Side-chain choices for an antibody against the exodeoxyribonuclease 7 small subunit

A helical surface that mixes oily and charged side chains poses a chemical problem: a binder must cover the nonpolar parts without leaving a charge cut off from both water and a partner. Here the surface belongs to the small subunit of bacterial exodeoxyribonuclease 7, and the binder is an antibody Fv. All structures and binding effects below are computed predictions, not experimental findings.

Target sequence: MFDENVSFEKSFKRLEEILSKLENDTDDFSIEEMIKNYQEGLKLLKICRSKLNEAELKIEKISTEQEN

Starting design: VH: QVQLVQSGAEVKKPGASVKVSCKASGYTGTLDADHWVRQAPGQGLEWMGWILPKKGVANYAQKVQGRVTMTADTSTSTAYMDLRSLRSDDTAVYYCARVGIGYGIEVWGQGTTVTVSS VL: DIVMTQTPLSLSVTPGQPASISCKSSQSLLDDNGIIDLYWYLQKPGQPPQLLIYEGSNRFSGVPDRFSGSGSGTDFTLKISRVEAEDVGIYYCMQELQTPITFGQGTKVEIK

This is the structural model for those sequences.
Amino acid sequence: MFDENVSFEKSFKRLEEILSKLENDTDDFSIEEMIKNYQEGLKLLKICRSKLNEAELKIEKISTEQEN
Amino acid sequence: QVQLVQSGAEVKKPGASVKVSCKASGYTGTLDADHWVRQAPGQGLEWMGWILPKKGVANYAQKVQGRVTMTADTSTSTAYMDLRSLRSDDTAVYYCARVGIGYGIEVWGQGTTVTVSS
Amino acid sequence: DIVMTQTPLSLSVTPGQPASISCKSSQSLLDDNGIIDLYWYLQKPGQPPQLLIYEGSNRFSGVPDRFSGSGSGTDFTLKISRVEAEDVGIYYCMQELQTPITFGQGTKVEIK
Repeated sequence: MFDENVSFEKSFKRLEEILSKLENDTDDFSIEEMIKNYQEGLKLLKICRSKLNEAELKIEKISTEQEN
Repeated sequence: QVQLVQSGAEVKKPGASVKVSCKASGYTGTLDADHWVRQAPGQGLEWMGWILPKKGVANYAQKVQGRVTMTADTSTSTAYMDLRSLRSDDTAVYYCARVGIGYGIEVWGQGTTVTVSS
Repeated sequence: DIVMTQTPLSLSVTPGQPASISCKSSQSLLDDNGIIDLYWYLQKPGQPPQLLIYEGSNRFSGVPDRFSGSGSGTDFTLKISRVEAEDVGIYYCMQELQTPITFGQGTKVEIK
């Protein structure tokens, strides 16, 4: 459940947890569980990228207004 | 900026195997997957599967299940697609493609032409 | 499997005129997080596909602003506001909502 109210920090923290699971080569995860974690990681990455793009647009807008 | 460079064209007989390589310049993260997509002459794009390089876990399209193996060597940043029991309808350009930082499939190799003929 | 249907399959356009390509999916491409898992690619003659539009409407880096994507749910449109000679090629829509990843049949755009 990742909606507009979910903070970047929470999404990024969950992404870090997913990455940790995927990077540990001695875990007992099944192939199905690894695919599931990968798919969740991709979704979280898209959310984080979207929030960063939104923040970049806001920063650019503020910078332009300050030059005027 | 990632570039994908594929191995050269191959001509094969029915029943043979082909192994296409795809080397990435620059490294990507744990979530980067290598996709393989083929395009028969005059036809559209057909997804064959993807592999997670670090775990070696692959997911194959049903149409090629059982005949294809996708592997990766993270130390050389190279992915491989091995297609066995070749048939004439496997004649195609084979592309590797990479999913990166959440933009979907964003980088494509130059393609490898595989011709299967008697 | 999600079926992607493009129309038209071929376009012949006078330089400087607009072009519009439709893509319909057999089911909604909106995921649980509100992301549209639809992508547009251009395959120029003799080249691999290149990403134009991601997530329905966002231009990928380096893509000219004459390209725009719109739509939601199952109906999507790629527009080229003024077609140039370098825009010739085959345009594909693609869904990444679920495997198998599937493409539309392609729309060939030519200069008249």

Binder residues are marked heavy or light and numbered sequentially along each chain, not by an antibody scheme. Each mutant is built from and compared with the template, the best design so far. The first template is the starting design, whose placement on the target is uncertain.

Problem: Do heavy I101->T and light Y54->Q together improve or worsen binding?

Solution: They worsen predicted binding. Both substitutions trade nonpolar surface for a smaller polar side chain, but neither mutant nor template is placed reliably enough to identify a lost contact.

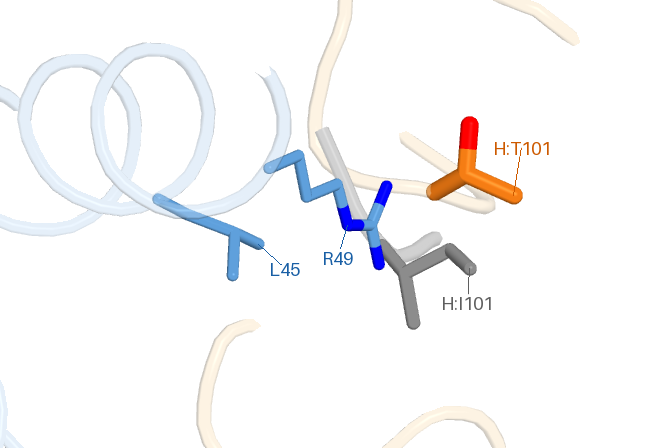
Heavy I101->T beside target L45 and R49, with the old side chain gray, the new one orange and target residues blue. Each close-up shows one of several predicted models, with close polar atoms joined by dashes; the text goes by what most predictions agree on, which may be fewer bonds.

Problem: How does a mutant with heavy V57->L, heavy Y103->E and light E96->Q compare with the template in affinity?

Solution: It is predicted to fall short. It enlarges a CDR-H2 side chain, replaces a CDR-H3 ring with an acid and removes a CDR-L3 charge. Without a dependable structure, the cause stays open.

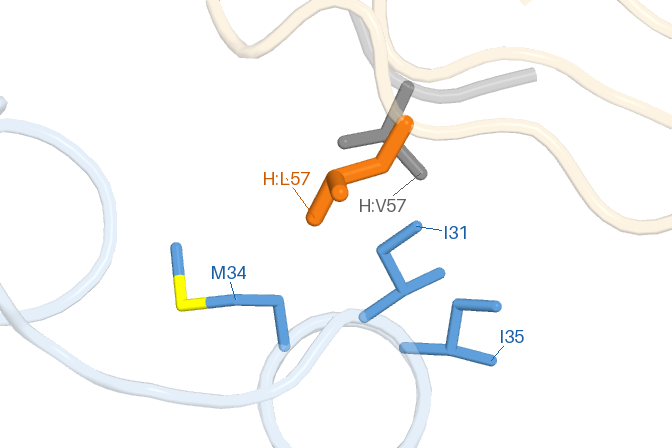
Heavy V57->L with target I31, M34 and I35.

Problem: Suppose heavy G102->R and light I35->E are swapped in. Is that an upgrade for binding?

Solution: No, a predicted downgrade. Charges replace a flexible glycine in CDR-H3 and a hydrophobic residue in CDR-L1, though what they face on the target is unresolved.

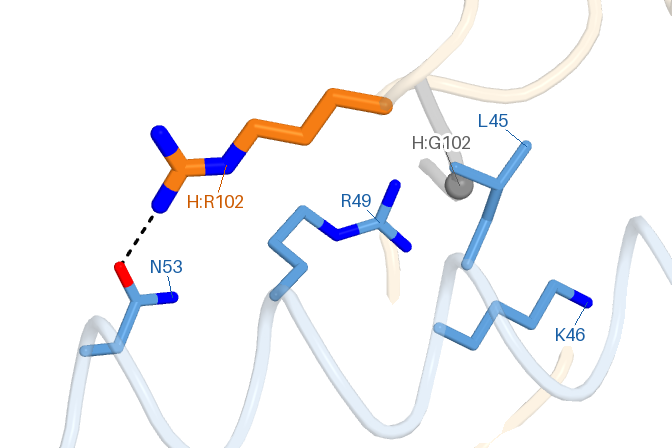
Heavy G102->R with target L45, K46, R49 and N53.

Problem: How do heavy L52->N and heavy G102->L affect the binder relative to the template?

Solution: The mutant is expected to underperform it. CDR-H2 becomes more polar and CDR-H3 bulkier, but there are no trustworthy contacts to explain the loss.

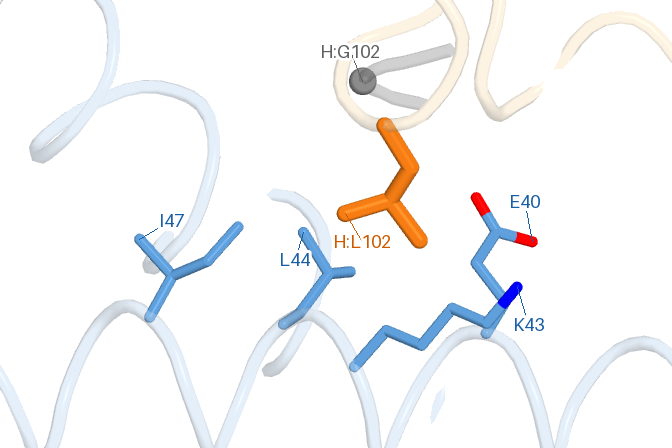
Heavy G102->L, with the old binder laid onto the new pose, beside target E40, K43, L44 and I47.

Problem: Should a mutant with light N33->Y and light D37->F bind worse than the template?

Solution: No, predicted binding is about the same. Two new aromatic rings in CDR-L1 leave the binder's placement unsettled, and neither is kept.

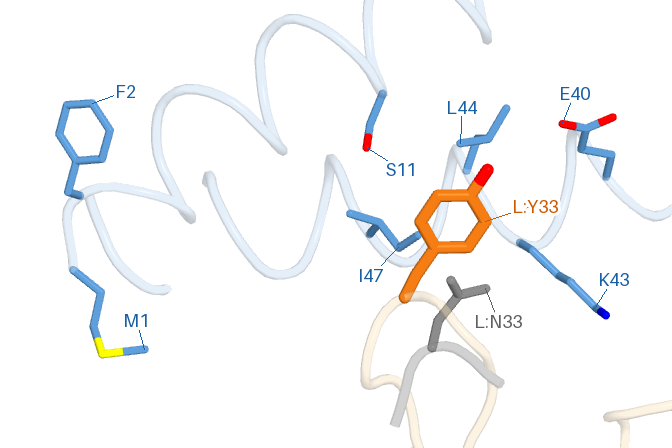
Light N33->Y with target residues including E40, K43, L44 and I47.

Problem: Does combining heavy L31->I with light Y39->F improve or worsen binding?

Solution: It worsens computed binding. The changes are modest, a shifted branch in CDR-H1 and a lost hydroxyl in CDR-L1, and the uncertain structures cannot show which matters.

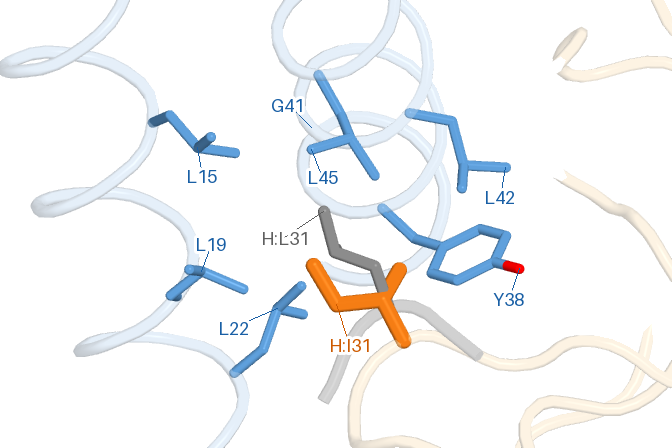
Heavy L31->I with target L19, L22, Y38, L42 and L45.

Problem: How does affinity with heavy K55->F and light I35->W compare with the template's?

Solution: It falls short in the prediction. Large rings replace a CDR-H2 charge and a branched CDR-L1 side chain, again with no reliable contacts to interpret.

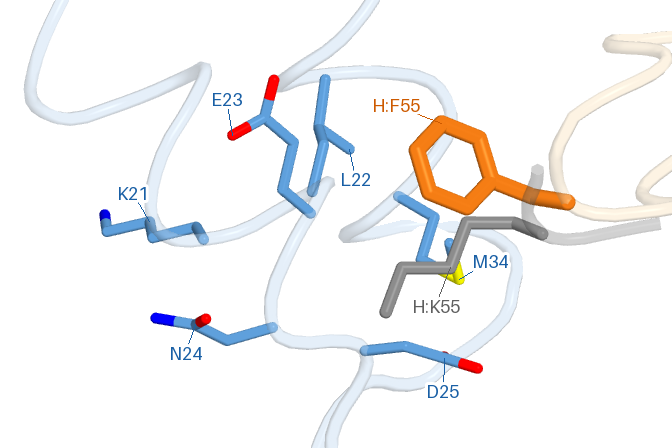
Heavy K55->F with target K21 through D25 and M34.

Problem: Would swapping in heavy L31->M and heavy G100->S be an upgrade for binding?

Solution: Yes, a predicted upgrade, and this mutant becomes the template. The binder now takes a credible position on the target. Heavy M31 in CDR-H1 nestles against target L19, Y38, G41, L42 and L45, while heavy S100 in CDR-H3 only grazes target L45. Flexible, unbranched methionine may fit this nonpolar patch better than leucine or isoleucine, but its effect cannot be separated from the serine's.

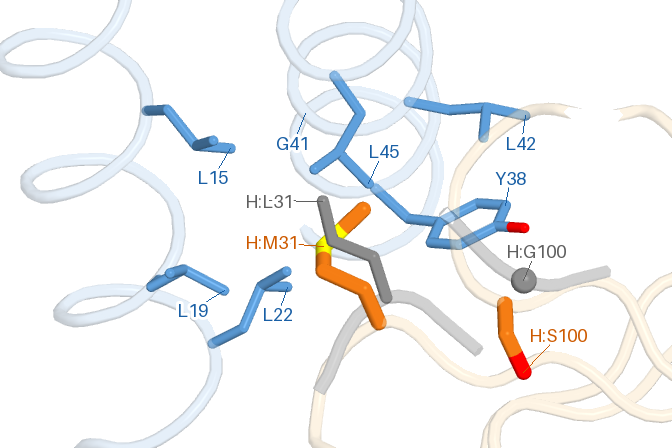
Heavy L31->M and heavy G100->S with target L19, Y38, G41, L42 and L45.

Problem: What do heavy T30->V and light T99->E do to the binder compared with the template?

Solution: The mutant is expected to outperform it, and both substitutions carry forward. In CDR-H1, heavy T30 lies against target L19, L22 and E23 and hydrogen-bonds to the last. Valine keeps only the packing on target L22 and E23. In CDR-L3, light T99 scarcely reaches target Q39, whereas the longer glutamate hydrogen-bonds to it. That bond may outweigh the lost contacts, though either substitution could be responsible.

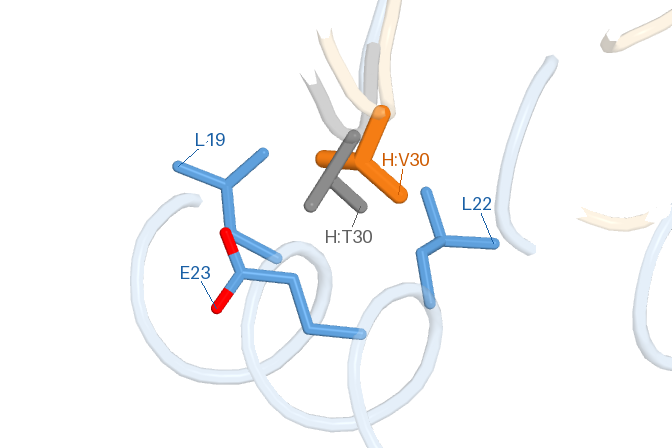
Heavy T30->V with target L19, L22 and E23.

Problem: Should light L30->V with light N33->D weaken binding?

Solution: No, it is modelled as about the same, and the template stays. In CDR-L1, neither residue at light 30 holds a lasting target contact, and aspartate at light 33 rests on target I47 as the similarly shaped asparagine does. Heavy K55 gains a hydrogen bond to the target L22 backbone, without evident net benefit.

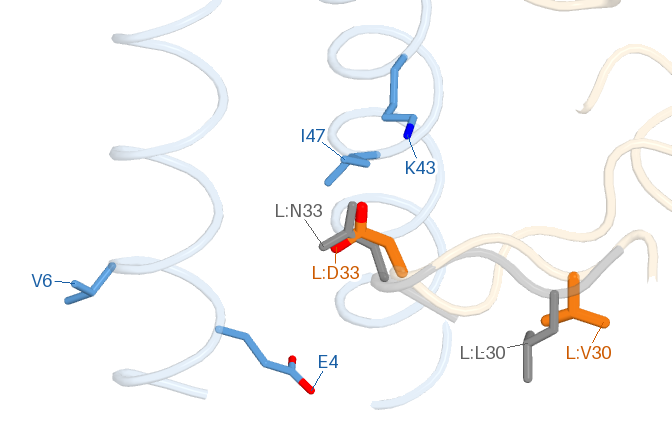
Light N33->D and light L30->V with target E4, V6, K43 and I47.

Problem: Do heavy S100->G and light Y54->D improve or worsen binding?

Solution: They worsen predicted binding greatly. Light Y54, a framework residue, lies against target R49, but the shorter aspartate makes no stable contact despite its complementary charge. Glycine gives up the serine's faint touch on target L45. Also lost are the packing of heavy M31 on target L45 and heavy V99 on target L42, and the heavy G102 backbone bond to target R49. This spread suggests that the heavy loops shift, which either substitution might cause.

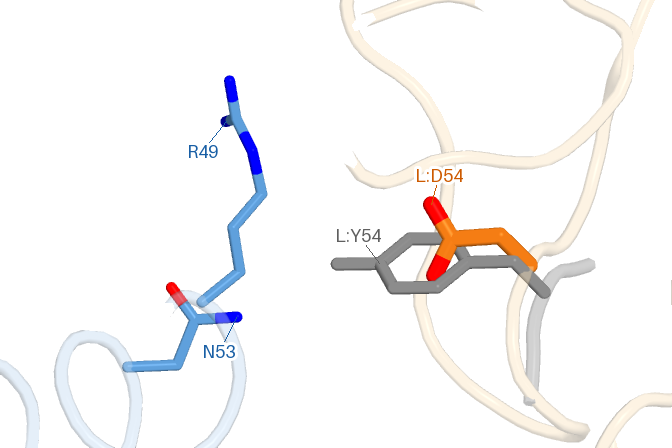
Light Y54->D with target R49 and N53.

Problem: How does a mutant with heavy N59->L, heavy I101->F and light D37->Y compare with the template in affinity?

Solution: It is predicted to outperform the template, and replaces it. In CDR-H2, heavy N59 sits against target I35, while leucine just brushes target I35 and Q39. Heavy F101 keeps the backbone hydrogen bond that isoleucine makes to target R49. Light Y37 exchanges the aspartate's salt bridge with target K46 for packing, which lysine's long hydrocarbon stem allows.

Elsewhere, heavy K55 gains contact with target M34 and a bond to the target L22 backbone, and the heavy G102 backbone gains a bond to target K46. Heavy M31 leaves target L45, and light Y54 leaves target R49, so those contacts appear dispensable here. The gain may reflect a better overall fit and cannot be assigned to one substitution.

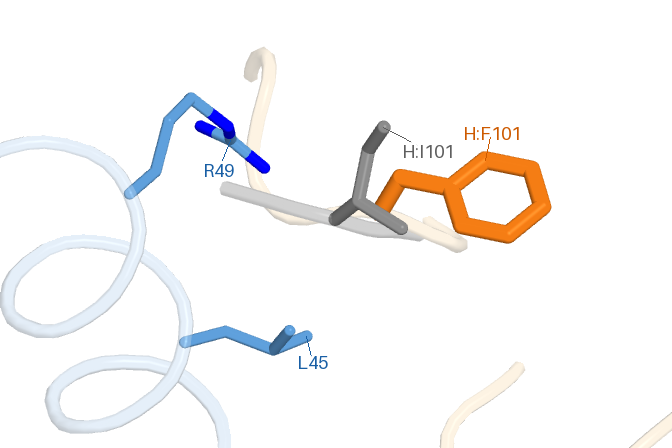
Heavy I101->F with target L45 and R49.

Problem: Suppose heavy V57->I and heavy V99->F go in. Is that an upgrade?

Solution: No, a computed downgrade. Heavy 57 still meets target M34 and I35, and heavy 99 still meets target L42, so the contacts do not explain it. The larger side chains may crowd places that valine already fills.

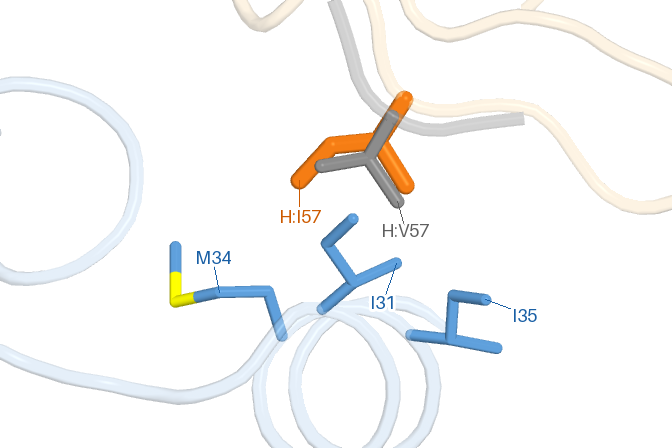
Heavy V57->I with target I31, M34 and I35.

Problem: How do heavy A33->L and heavy Y103->D affect the binder relative to the template?

Solution: The mutant is expected to underperform by a wide margin. Leucine at heavy 33 in CDR-H1 contacts target Y38, as alanine does. Heavy D103 replaces the tyrosine's packing on target R49 with a salt bridge, and light E55 gains one with target K46, while heavy V99 loses target L42. The ion pairs may not repay the lost packing and the cost of shedding water, or the leucine may be too bulky.

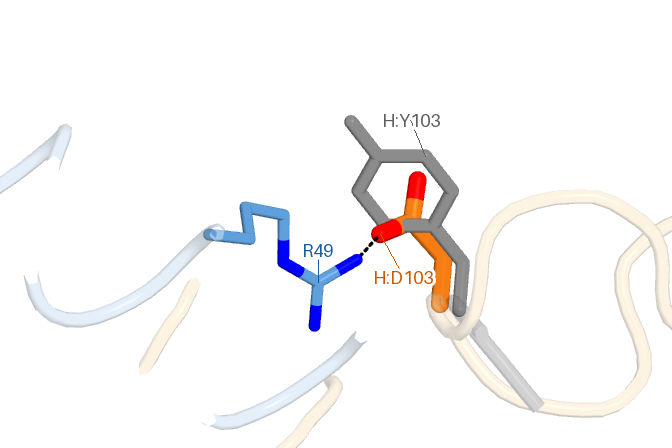
Heavy Y103->D with target R49.

Problem: Should a mutant with heavy M31->D, light Y39->D and light L97->D bind worse than the template?

Solution: Yes, it is predicted to bind worse. Heavy M31 covers target L19, Y38, G41 and L42, whereas aspartate touches target L22 and sits near the like charge of target E23. Light D39 loses the tyrosine's hydrogen bond to target K46, and target L22 loses its packing with heavy V30 and its backbone bond with heavy K55.

In return, light D97 turns a marginal contact with target K43 into a salt bridge and a backbone hydrogen bond, light E55 pairs with target K46, and light E99 settles against target Q39. These gains seem too small to offset the losses and the likely repulsion.

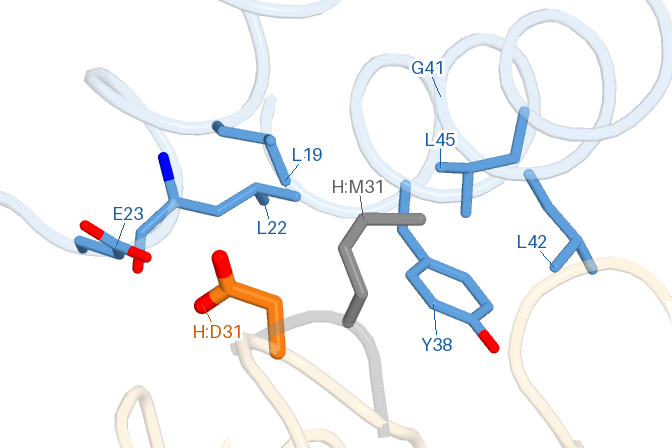
Heavy M31->D with target L19, L22, E23, Y38 and L42.

Problem: Do heavy A58->T, heavy G102->M and light N33->S improve or worsen binding?

Solution: They worsen modelled binding. Heavy 58 still skims target I35, and light 33 still rests on target I47. The heavy G102 backbone bonds to target K46 and R49; methionine keeps only the arginine bond and adds packing there. Heavy M31 and F101 gain contact with target L45, but the bonds from heavy F101 to target R49 and heavy K55 to target L22 disappear. Arginine and leucine at heavy 102 also occur in losing mutants, so glycine may suit the loop's shape, though no mutant tests this alone.

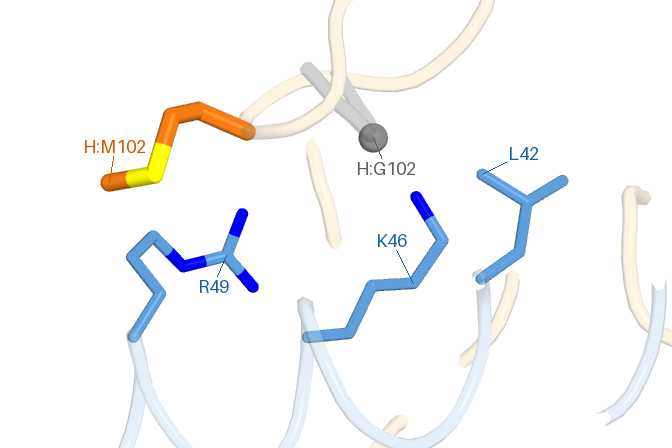
Heavy G102->M with target L42, K46 and R49.

Problem: How does affinity with heavy L52->Y, heavy S100->F and light Y39->F compare with the template's?

Solution: It is predicted to fall short. Heavy Y52 keeps the leucine's contact with target Y38 and adds target L22. Heavy F100 loses the serine's slight touch on target L45, and light F39, lacking the hydroxyl, merely grazes target K46 instead of hydrogen-bonding to it. Heavy V30 gains target L19, and heavy M31 gains target L22 and a backbone bond to target Y38, but heavy K55 loses its bond to target L22 and heavy V99 leaves target L42. Every mutant lacking the light Y39 hydroxyl fares worse, which suggests it matters, although other substitutions always accompany its removal.

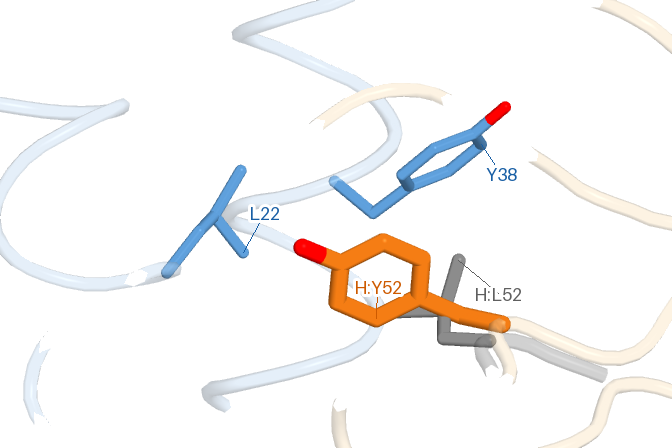
Heavy L52->Y with target L22 and Y38.

The best design overall carries heavy T30->V, L31->M, N59->L, G100->S and I101->F, with light D37->Y and T99->E. It is predicted to bind far better than the start, with moderate confidence in its modelled interface.

Final design: VH: QVQLVQSGAEVKKPGASVKVSCKASGYTGVMDADHWVRQAPGQGLEWMGWILPKKGVALYAQKVQGRVTMTADTSTSTAYMDLRSLRSDDTAVYYCARVSFGYGIEVWGQGTTVTVSS VL: DIVMTQTPLSLSVTPGQPASISCKSSQSLLDDNGIIYLYWYLQKPGQPPQLLIYEGSNRFSGVPDRFSGSGSGTDFTLKISRVEAEDVGIYYCMQELQEPITFGQGTKVEIK

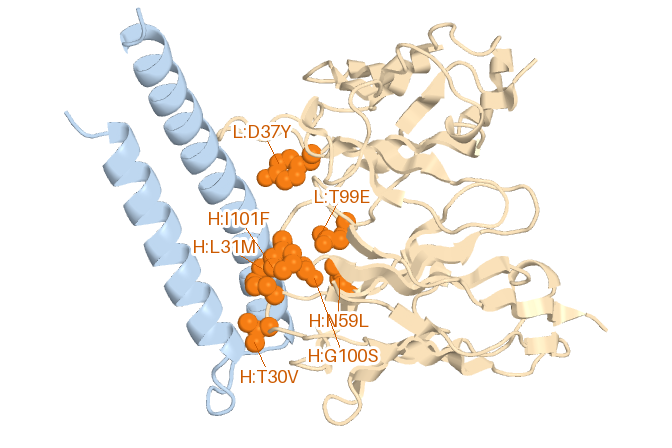
The whole final complex, with the target pale blue, the binder pale orange and side chains that differ from the start as orange spheres.

On the target's nonpolar face, the predictions favor hydrophobic heavy-chain residues: flexible M31 against target L19, Y38, G41 and L42, compact V30, A33, V57 and V99, and W50 and L52 against target Y38. At the edge, heavy K55 supplies a positive charge for target D25 and hydrogen bonds to the nearby target backbone.

Around target K46 and R49, they favor a mixture of backbone hydrogen bonds from heavy F101 and G102, aromatic packing from heavy Y103 and light Y37, a hydrogen bond from light Y39, and salt bridges from light E55 and E96. Light N33 and I35 cover target I47, and the long, polar light E99 reaches target Q39.

With the caution that substitutions always come in groups here, the predictions disfavor extra bulk at heavy 33, 57, 99 and 102, an acid at heavy 31 near target E23, and acids in place of the tyrosines at heavy 103, light 39 and light 54. They tend to favor keeping existing packing and hydrogen bonds over adding salt bridges at their expense.